Mutations in a minibinder designed against a GNAT family N-acetyltransferase

Target, a GNAT family N-acetyltransferase: MNSDPGWSLRPATAADVEPLAELRAQVMRADLERLGRYDDHRVRQRLRDNFSPRHTTVVLVDHALAGCVTVRPDERGGRYLEYFYLRPQHQGRGLGTAVLRHVLAEADEAGEPVRLQALQGSASRRLYERHGFTAEREDPIDVFMHRPAPSAPTP

Starting minibinder, 84 residues: MSKKPTPEQEKEFEELLEKLRKRPYSETVKEKLYDFFREYPTKELLERMLEFIKENIKEPSSYILDFEYFVKRLLREVEEAENQ

In silico complex, binder last:
Amino acid sequence: MNSDPGWSLRPATAADVEPLAELRAQVMRADLERLGRYDDHRVRQRLRDNFSPRHTTVVLVDHALAGCVTVRPDERGGRYLEYFYLRPQHQGRGLGTAVLRHVLAEADEAGEPVRLQALQGSASRRLYERHGFTAEREDPIDVFMHRPAPSAPTP
Amino acid sequence: MSKKPTPEQEKEFEELLEKLRKRPYSETVKEKLYDFFREYPTKELLERMLEFIKENIKEPSSYILDFEYFVKRLLREVEEAENQ
């Protein structure tokens, strides 16, 4: 949905894989270095290994690549949100909230829960918590979070 | 993509599985498994890998989940190629 002046969404294509791998490296570097897990090749290759253009939406600001989000079916039912990145100059300005609201509105219309994983200590955890995600479990690297479906009777 | 691994390479694969069971957070073991499947994405071994994760790794780390998705994507590609 293109309701915010100067930003829009489009489906990813195979041509997006290298720009998005580079974006992942840029966005995740500080957190991965803090966790002792940063590797130039691995951070890029992991995106390439798992890239799914049919499940990935590119975020544009002024028609230029600003970020992406991947939402795929989850085996446990519902949706799995992964690879949600914005360029640093587009962070902290409400764009992430707008994109996340778009993703969650689609899940709510489908009556589906959403799961994701966020790096330990990352700023994105607070964003997800404000949107109804809670931690289900953690390991030394990631927090695994869950947002129930809006029509679910109770957890 | 390469064809089938040799029996010695299959033995090495099975040894990697055992190492993964004992050390599910080992980045080195996982990177070797990524390398293996980039070379030898056979349907039988991809299914073996998924079965191994399901049976032996009860609370998979993010590293295992990412790898699992990679294996599933490869299996889907192999199955799609068989339908052509």

The site combined a helical stretch of the target, bearing R42, Q45, R46, D49 and N50, with nearby strands and loops, including R37, R72, E75 and the segment from R137 to F144. Binder helix 2 lay against the helical stretch, while helix 4 reached from it across the strands. All structures and outcomes described here were computed rather than measured. Each step mutated the best design so far, termed the baseline, and was compared with it.

Step 1 introduced E31→D in binder helix 2, where the glutamate had rested against target R42 and formed a salt bridge with R46. The mutation was predicted to make the binder bind better, and it was carried forward. The aspartate formed salt bridges with both arginines. Elsewhere, binder K72 settled against target E75, and binder Y34 lost its hydrogen bond to target R46. The shorter side chain probably placed its negative charge better between the arginines.

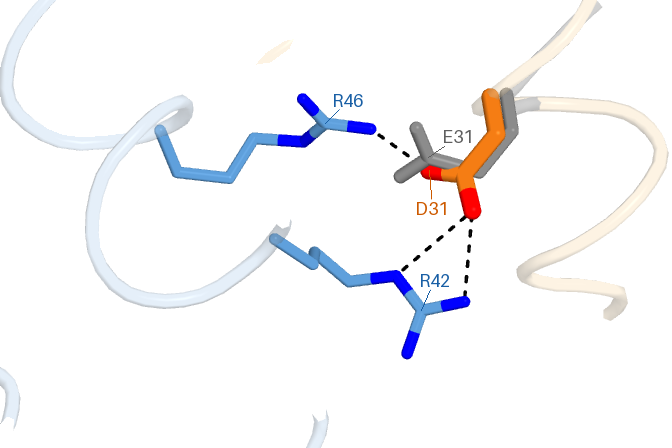
Binder E31→D, with the old side chain in gray, the new one in orange, and target R42 and R46 in blue. In every panel, a dashed line is a polar contact in that particular model; the description keeps to bonds found in a majority of the models.

Step 2 made D66→N in helix 4, at an aspartate that only grazed target N50 in the baseline. The variant showed essentially no change in predicted affinity and was not retained. The asparagine lay against target N50 and hydrogen-bonded to target R72, and the backbone of binder S62 bonded to target Q117. However, binder Y63 and K72 lost packing contacts, so gains and losses may have cancelled.

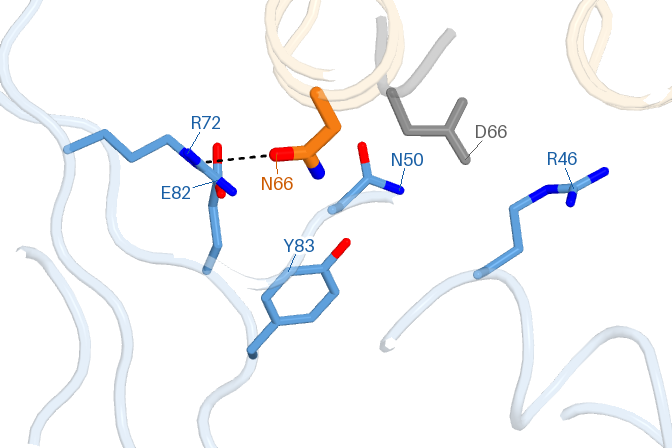
Binder D66→N with target R46, N50, R72, E82 and Y83.

Step 3 tested Y34→D in helix 2, where the tyrosine had lain against target R46 and D49. The mutation was predicted to weaken binding, and the baseline stood. The variant could not be placed reliably on the target. Aspartate lacks the ring's broad surface and would bring negative charge near target D49, either of which could have contributed.

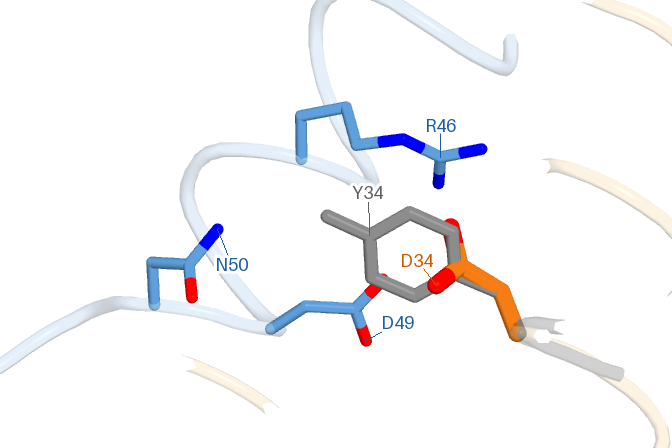
Binder Y34→D, overlaid on the earlier design's pose, with target R46, D49 and N50.

Step 4 tried Y34→L, replacing the same ring beside target R46 and D49. This variant was expected to bind more weakly than the baseline and was set aside. Its binding geometry was also uncertain. Because leucine is uncharged, the result suggested that losing the tyrosine mattered in itself and that hydrophobic character alone was insufficient.

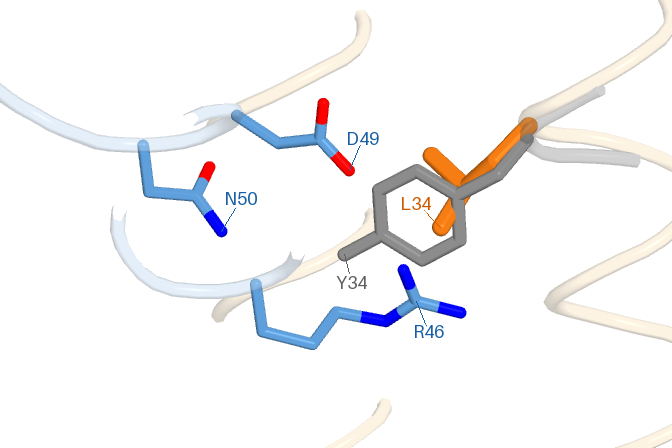
Binder Y34→L, overlaid on the earlier design's pose, with target R46, D49 and N50.

Step 5 introduced K30→Q in helix 2, where the lysine had held its positive charge near target R46. The computed effect on binding was strongly favorable, and the mutation joined the baseline. The glutamine made only glancing contact with R46, so the benefit probably came from relieving repulsion. Binder loop residue Y25 also gained a backbone hydrogen bond to target R37 and contact with D139 and P140, while binder S62 lost its packing against target D142.

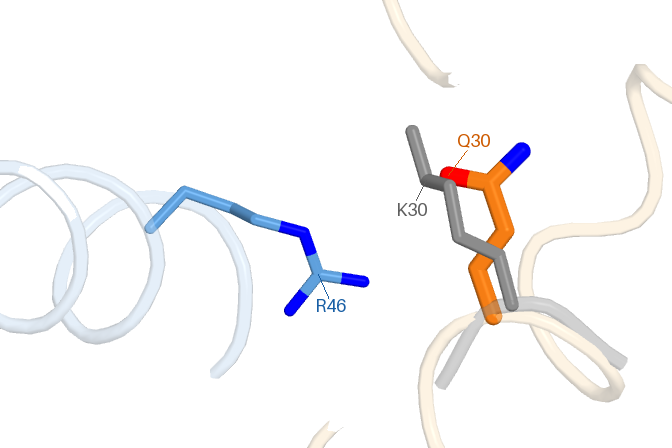
Binder K30→Q with target R46.

Step 6 made F70→H in helix 4, where the phenylalanine had leaned on target D49 and made a backbone hydrogen bond to N50. The predicted binding outlook was strongly negative, and F70 stayed. No dependable model of the complex emerged, leaving the loss unexplained by contacts.

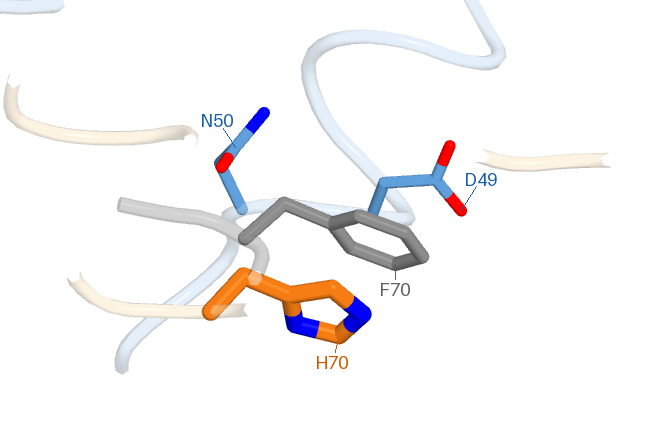
Binder F70→H with target D49 and N50.

Step 7 combined R38→P in helix 2 with S61→T in a loop. Binder R38 had contacted target Q45 and paired with D49, close to the like charge of R46, while binder S61 had only brushed target D139 and F144. The pair was predicted to make binding much worse and was dropped. The binder's position became uncertain. Proline would remove the salt bridge and could distort the helix, but neither mutation was tested alone.

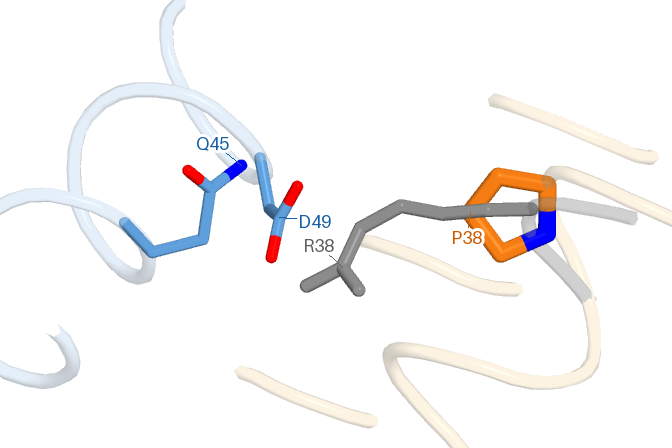
Binder R38→P, overlaid on the earlier design's pose, with target Q45 and D49.

Step 8 tested R38→K at the same arginine beside target Q45 and D49. Relative to the baseline, modelled affinity was about unchanged, and arginine was kept. Lysine preserved the salt bridge to D49 but not the contact with Q45, and binder Y63 lost contact with target I141. A positive charge within reach of D49 appeared to matter more than which side chain supplied it.

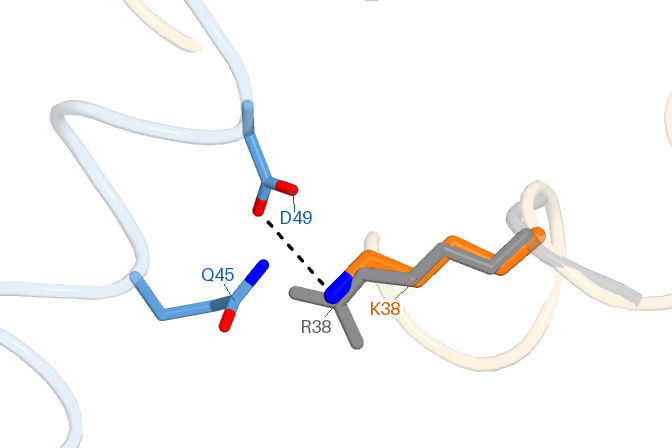
Binder R38→K with target Q45 and D49.

Step 9 introduced Y63→L in helix 4, where the tyrosine had sat against target loop residues R37 and I141. The mutation was predicted to strengthen binding and was adopted. Leucine retained only the I141 contact, and binder Y69 no longer rested on target N50. A compact aliphatic side chain may have suited the isoleucine better, although the contacts alone did not explain the gain.

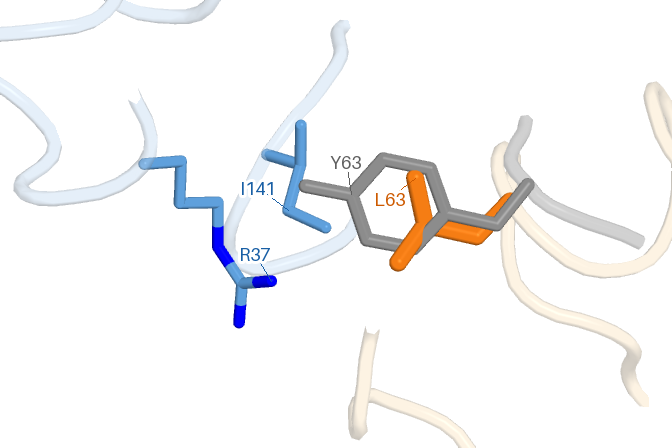
Binder Y63→L with target R37 and I141.

Step 10 tried F70→S, removing the ring that lay against target D49. The variant was expected to bind about as tightly as the baseline and was not taken up. Serine hydrogen-bonded to target N50, binder R73 bonded to that residue's backbone, and binder S62 gained a hydrogen bond to target D139. These polar contacts may have offset the lost packing.

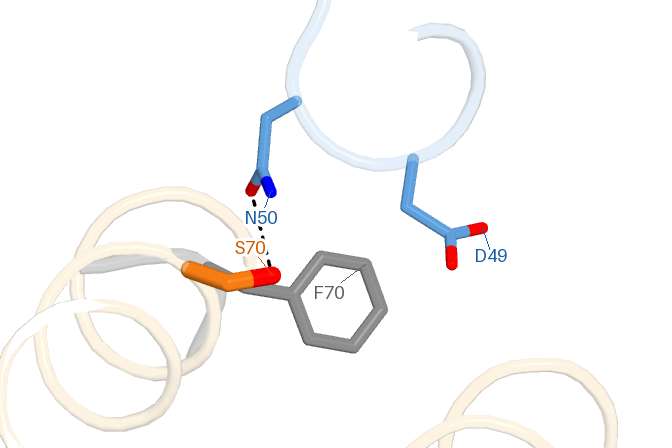
Binder F70→S with target D49 and N50.

Step 11 paired E27→R with D31→M in helix 2. Binder E27 had nestled against target R37 and R42 in salt bridges, and binder D31 had bridged target R42 and R46. The computed effect on binding was strongly unfavorable, so both acids remained. No reliable bound arrangement was obtained. Removing negative charges and adding a positive one beside these arginines probably turned attraction into repulsion, though each mutation's share was unknown.

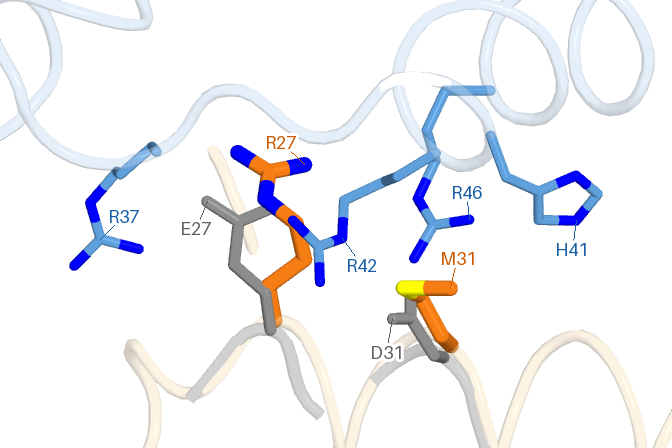
Binder E27→R and D31→M, overlaid on the earlier design's pose, with target R37, H41, R42 and R46.

Step 12 combined F70→H with K72→R in helix 4. The phenylalanine had contacted target D49, and the lysine had lain against target E75 in a salt bridge. The predicted binding outlook was positive, and both mutations entered the baseline. Histidine kept the D49 contact and added a hydrogen bond to its backbone, while binder R72 touched E75 without the salt bridge. Binder E27 gained a salt bridge to target R46, binder R38 no longer sat near that arginine, and binder S62 and D66 gained hydrogen bonds to target D139 and Q117, respectively. The added polar contacts may have helped. Since F70→H alone had fared much worse in step 6, its effect apparently depended on context, which now included both Y63→L and K72→R.

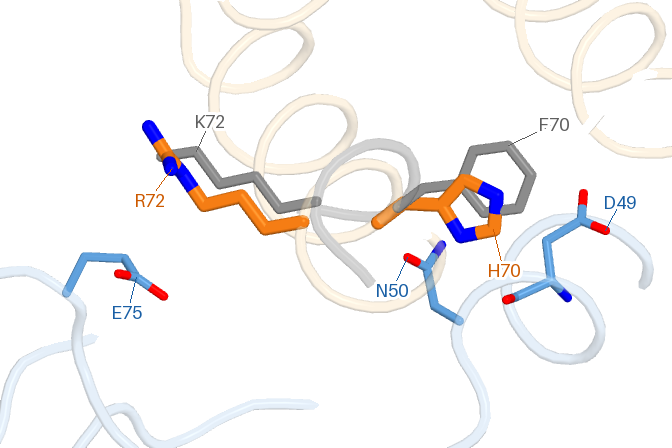
Binder F70→H and K72→R with target D49, N50 and E75.

Step 13 made D31→T and R38→E. The aspartate had paired with target R42 and R46, and the arginine had touched target Q45 and paired with D49. Together the mutations were predicted to make binding much worse, and neither was kept. The complex could not be modelled with confidence. Threonine cannot form salt bridges, and glutamate would face the like charge of D49, so either could have been responsible.

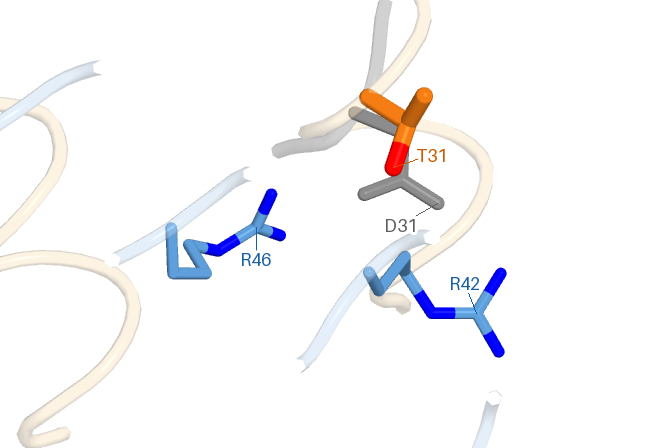
Binder D31→T with target R42 and R46.

Step 14 combined the reversion D31→E with E59→N in a loop. Binder D31 had formed salt bridges with target R42 and R46, and binder E59 with target R137. The variant showed a large loss of predicted affinity against the baseline and was discarded. Binder E31 held on to R42 but lost R46 and approached the negative charge of target D39, while N59 scarcely reached R137. The lost salt bridges probably contributed, in keeping with step 1, but the cost of E59→N was not isolated.

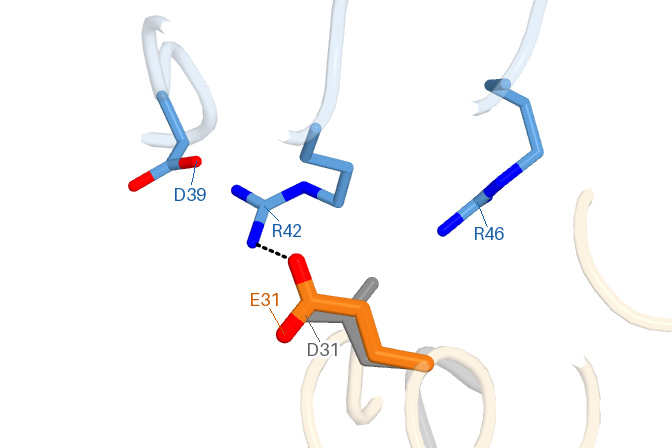
Binder D31→E with target D39, R42 and R46.

Step 15 tested Y34→R, at a tyrosine that now hydrogen-bonded to target N50 as well as lying against R46 and D49. The mutation was predicted to weaken binding greatly, and tyrosine stayed. The arginine paired with D49 but pressed against the like-charged R46 and made no bond to N50. Binder D66 also lost its hydrogen bond to target Q117. As with aspartate and leucine, loss of the ring was a plausible cause, here compounded by repulsion.

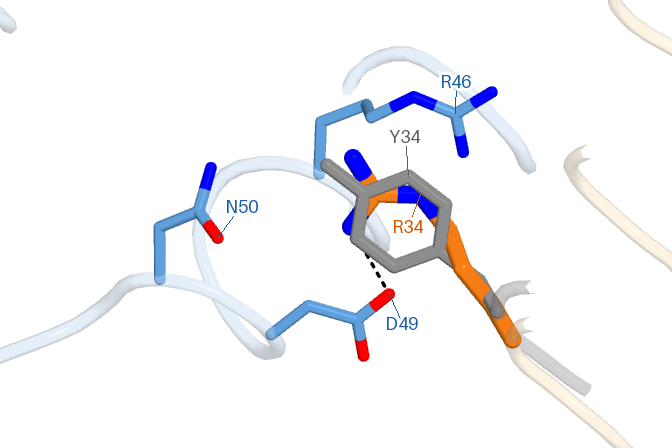
Binder Y34→R with target R46, D49 and N50.

Step 16 introduced S62→Q and L65→T in helix 4. The serine had hydrogen-bonded to target D139 and D142 and fitted against D142 and F144, and the leucine had also touched F144. The variant was expected to bind far more weakly and was not retained. Its placement was unresolved. Glutamine may have been too large and threonine too short and polar, but their effects could not be separated.

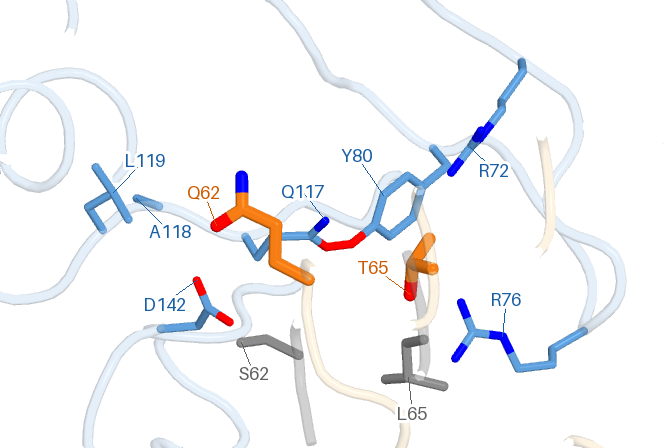
Binder S62→Q and L65→T with target R72, R76, Y80, Q117, A118, L119 and D142.

Step 17 paired E27→R with the reversion H70→F. The glutamate had formed salt bridges with target R37, R42 and R46, and the histidine had touched target D49 and bonded to its backbone. The computed effect on binding was strongly unfavorable, and the baseline stood. No trustworthy bound structure resulted. Charge reversal beside the arginines was a plausible cause, as in step 11, although E27→R was never tested alone.

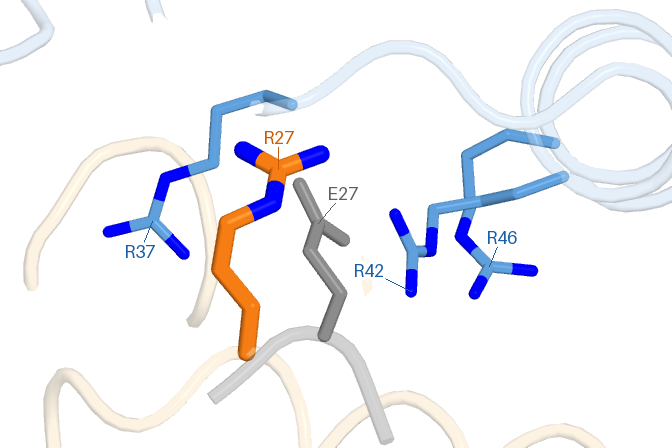
Binder E27→R with target R37, R42 and R46.

The best design overall came from step 12 and carried K30→Q, E31→D, Y63→L, F70→H and K72→R. It was predicted to bind far better than the starting design, and its interface was modelled with confidence.

Final sequence: MSKKPTPEQEKEFEELLEKLRKRPYSETVQDKLYDFFREYPTKELLERMLEFIKENIKEPSSLILDFEYHVRRLLREVEEAENQ

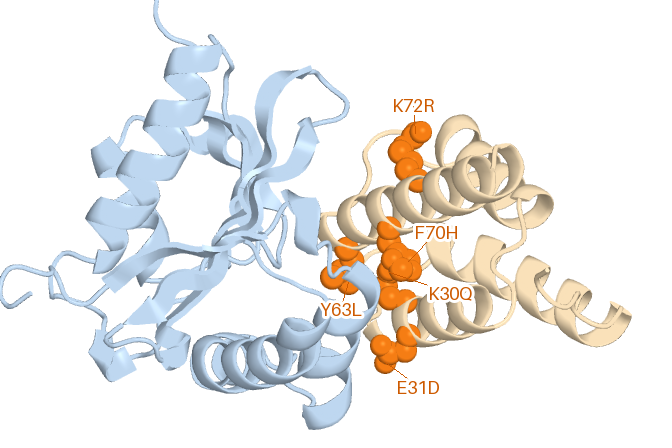
The whole final complex, with the target in pale blue, the binder in pale orange, and side chains that differ from the start as orange spheres.

Along binder helix 2, the predictions favored charges complementary to the target. The arginine cluster of target R37, R42 and R46 was best met by glutamate at binder position 27, aspartate rather than glutamate at 31, and neutral glutamine rather than lysine at 30. Target D49 was served about equally by arginine or lysine at binder position 38. Between these, tyrosine at 34 outperformed aspartate, leucine and arginine.

In and before helix 4, the favored design placed binder E59 against target R137, the small hydrogen-bonding S62 against target D139 and D142, and leucines at 63 and 65 against target I141 and F144. Support for positions 27, 59, 62 and 65 came only from contacts and paired mutations. Position 66 accepted aspartate or asparagine, and position 70 tolerated serine, with histidine favored there only alongside binder L63 and R72. The predictions argued against positive charge facing the arginine cluster and against replacing Y34, and more tentatively against proline or an acid at 38 and added bulk at 62.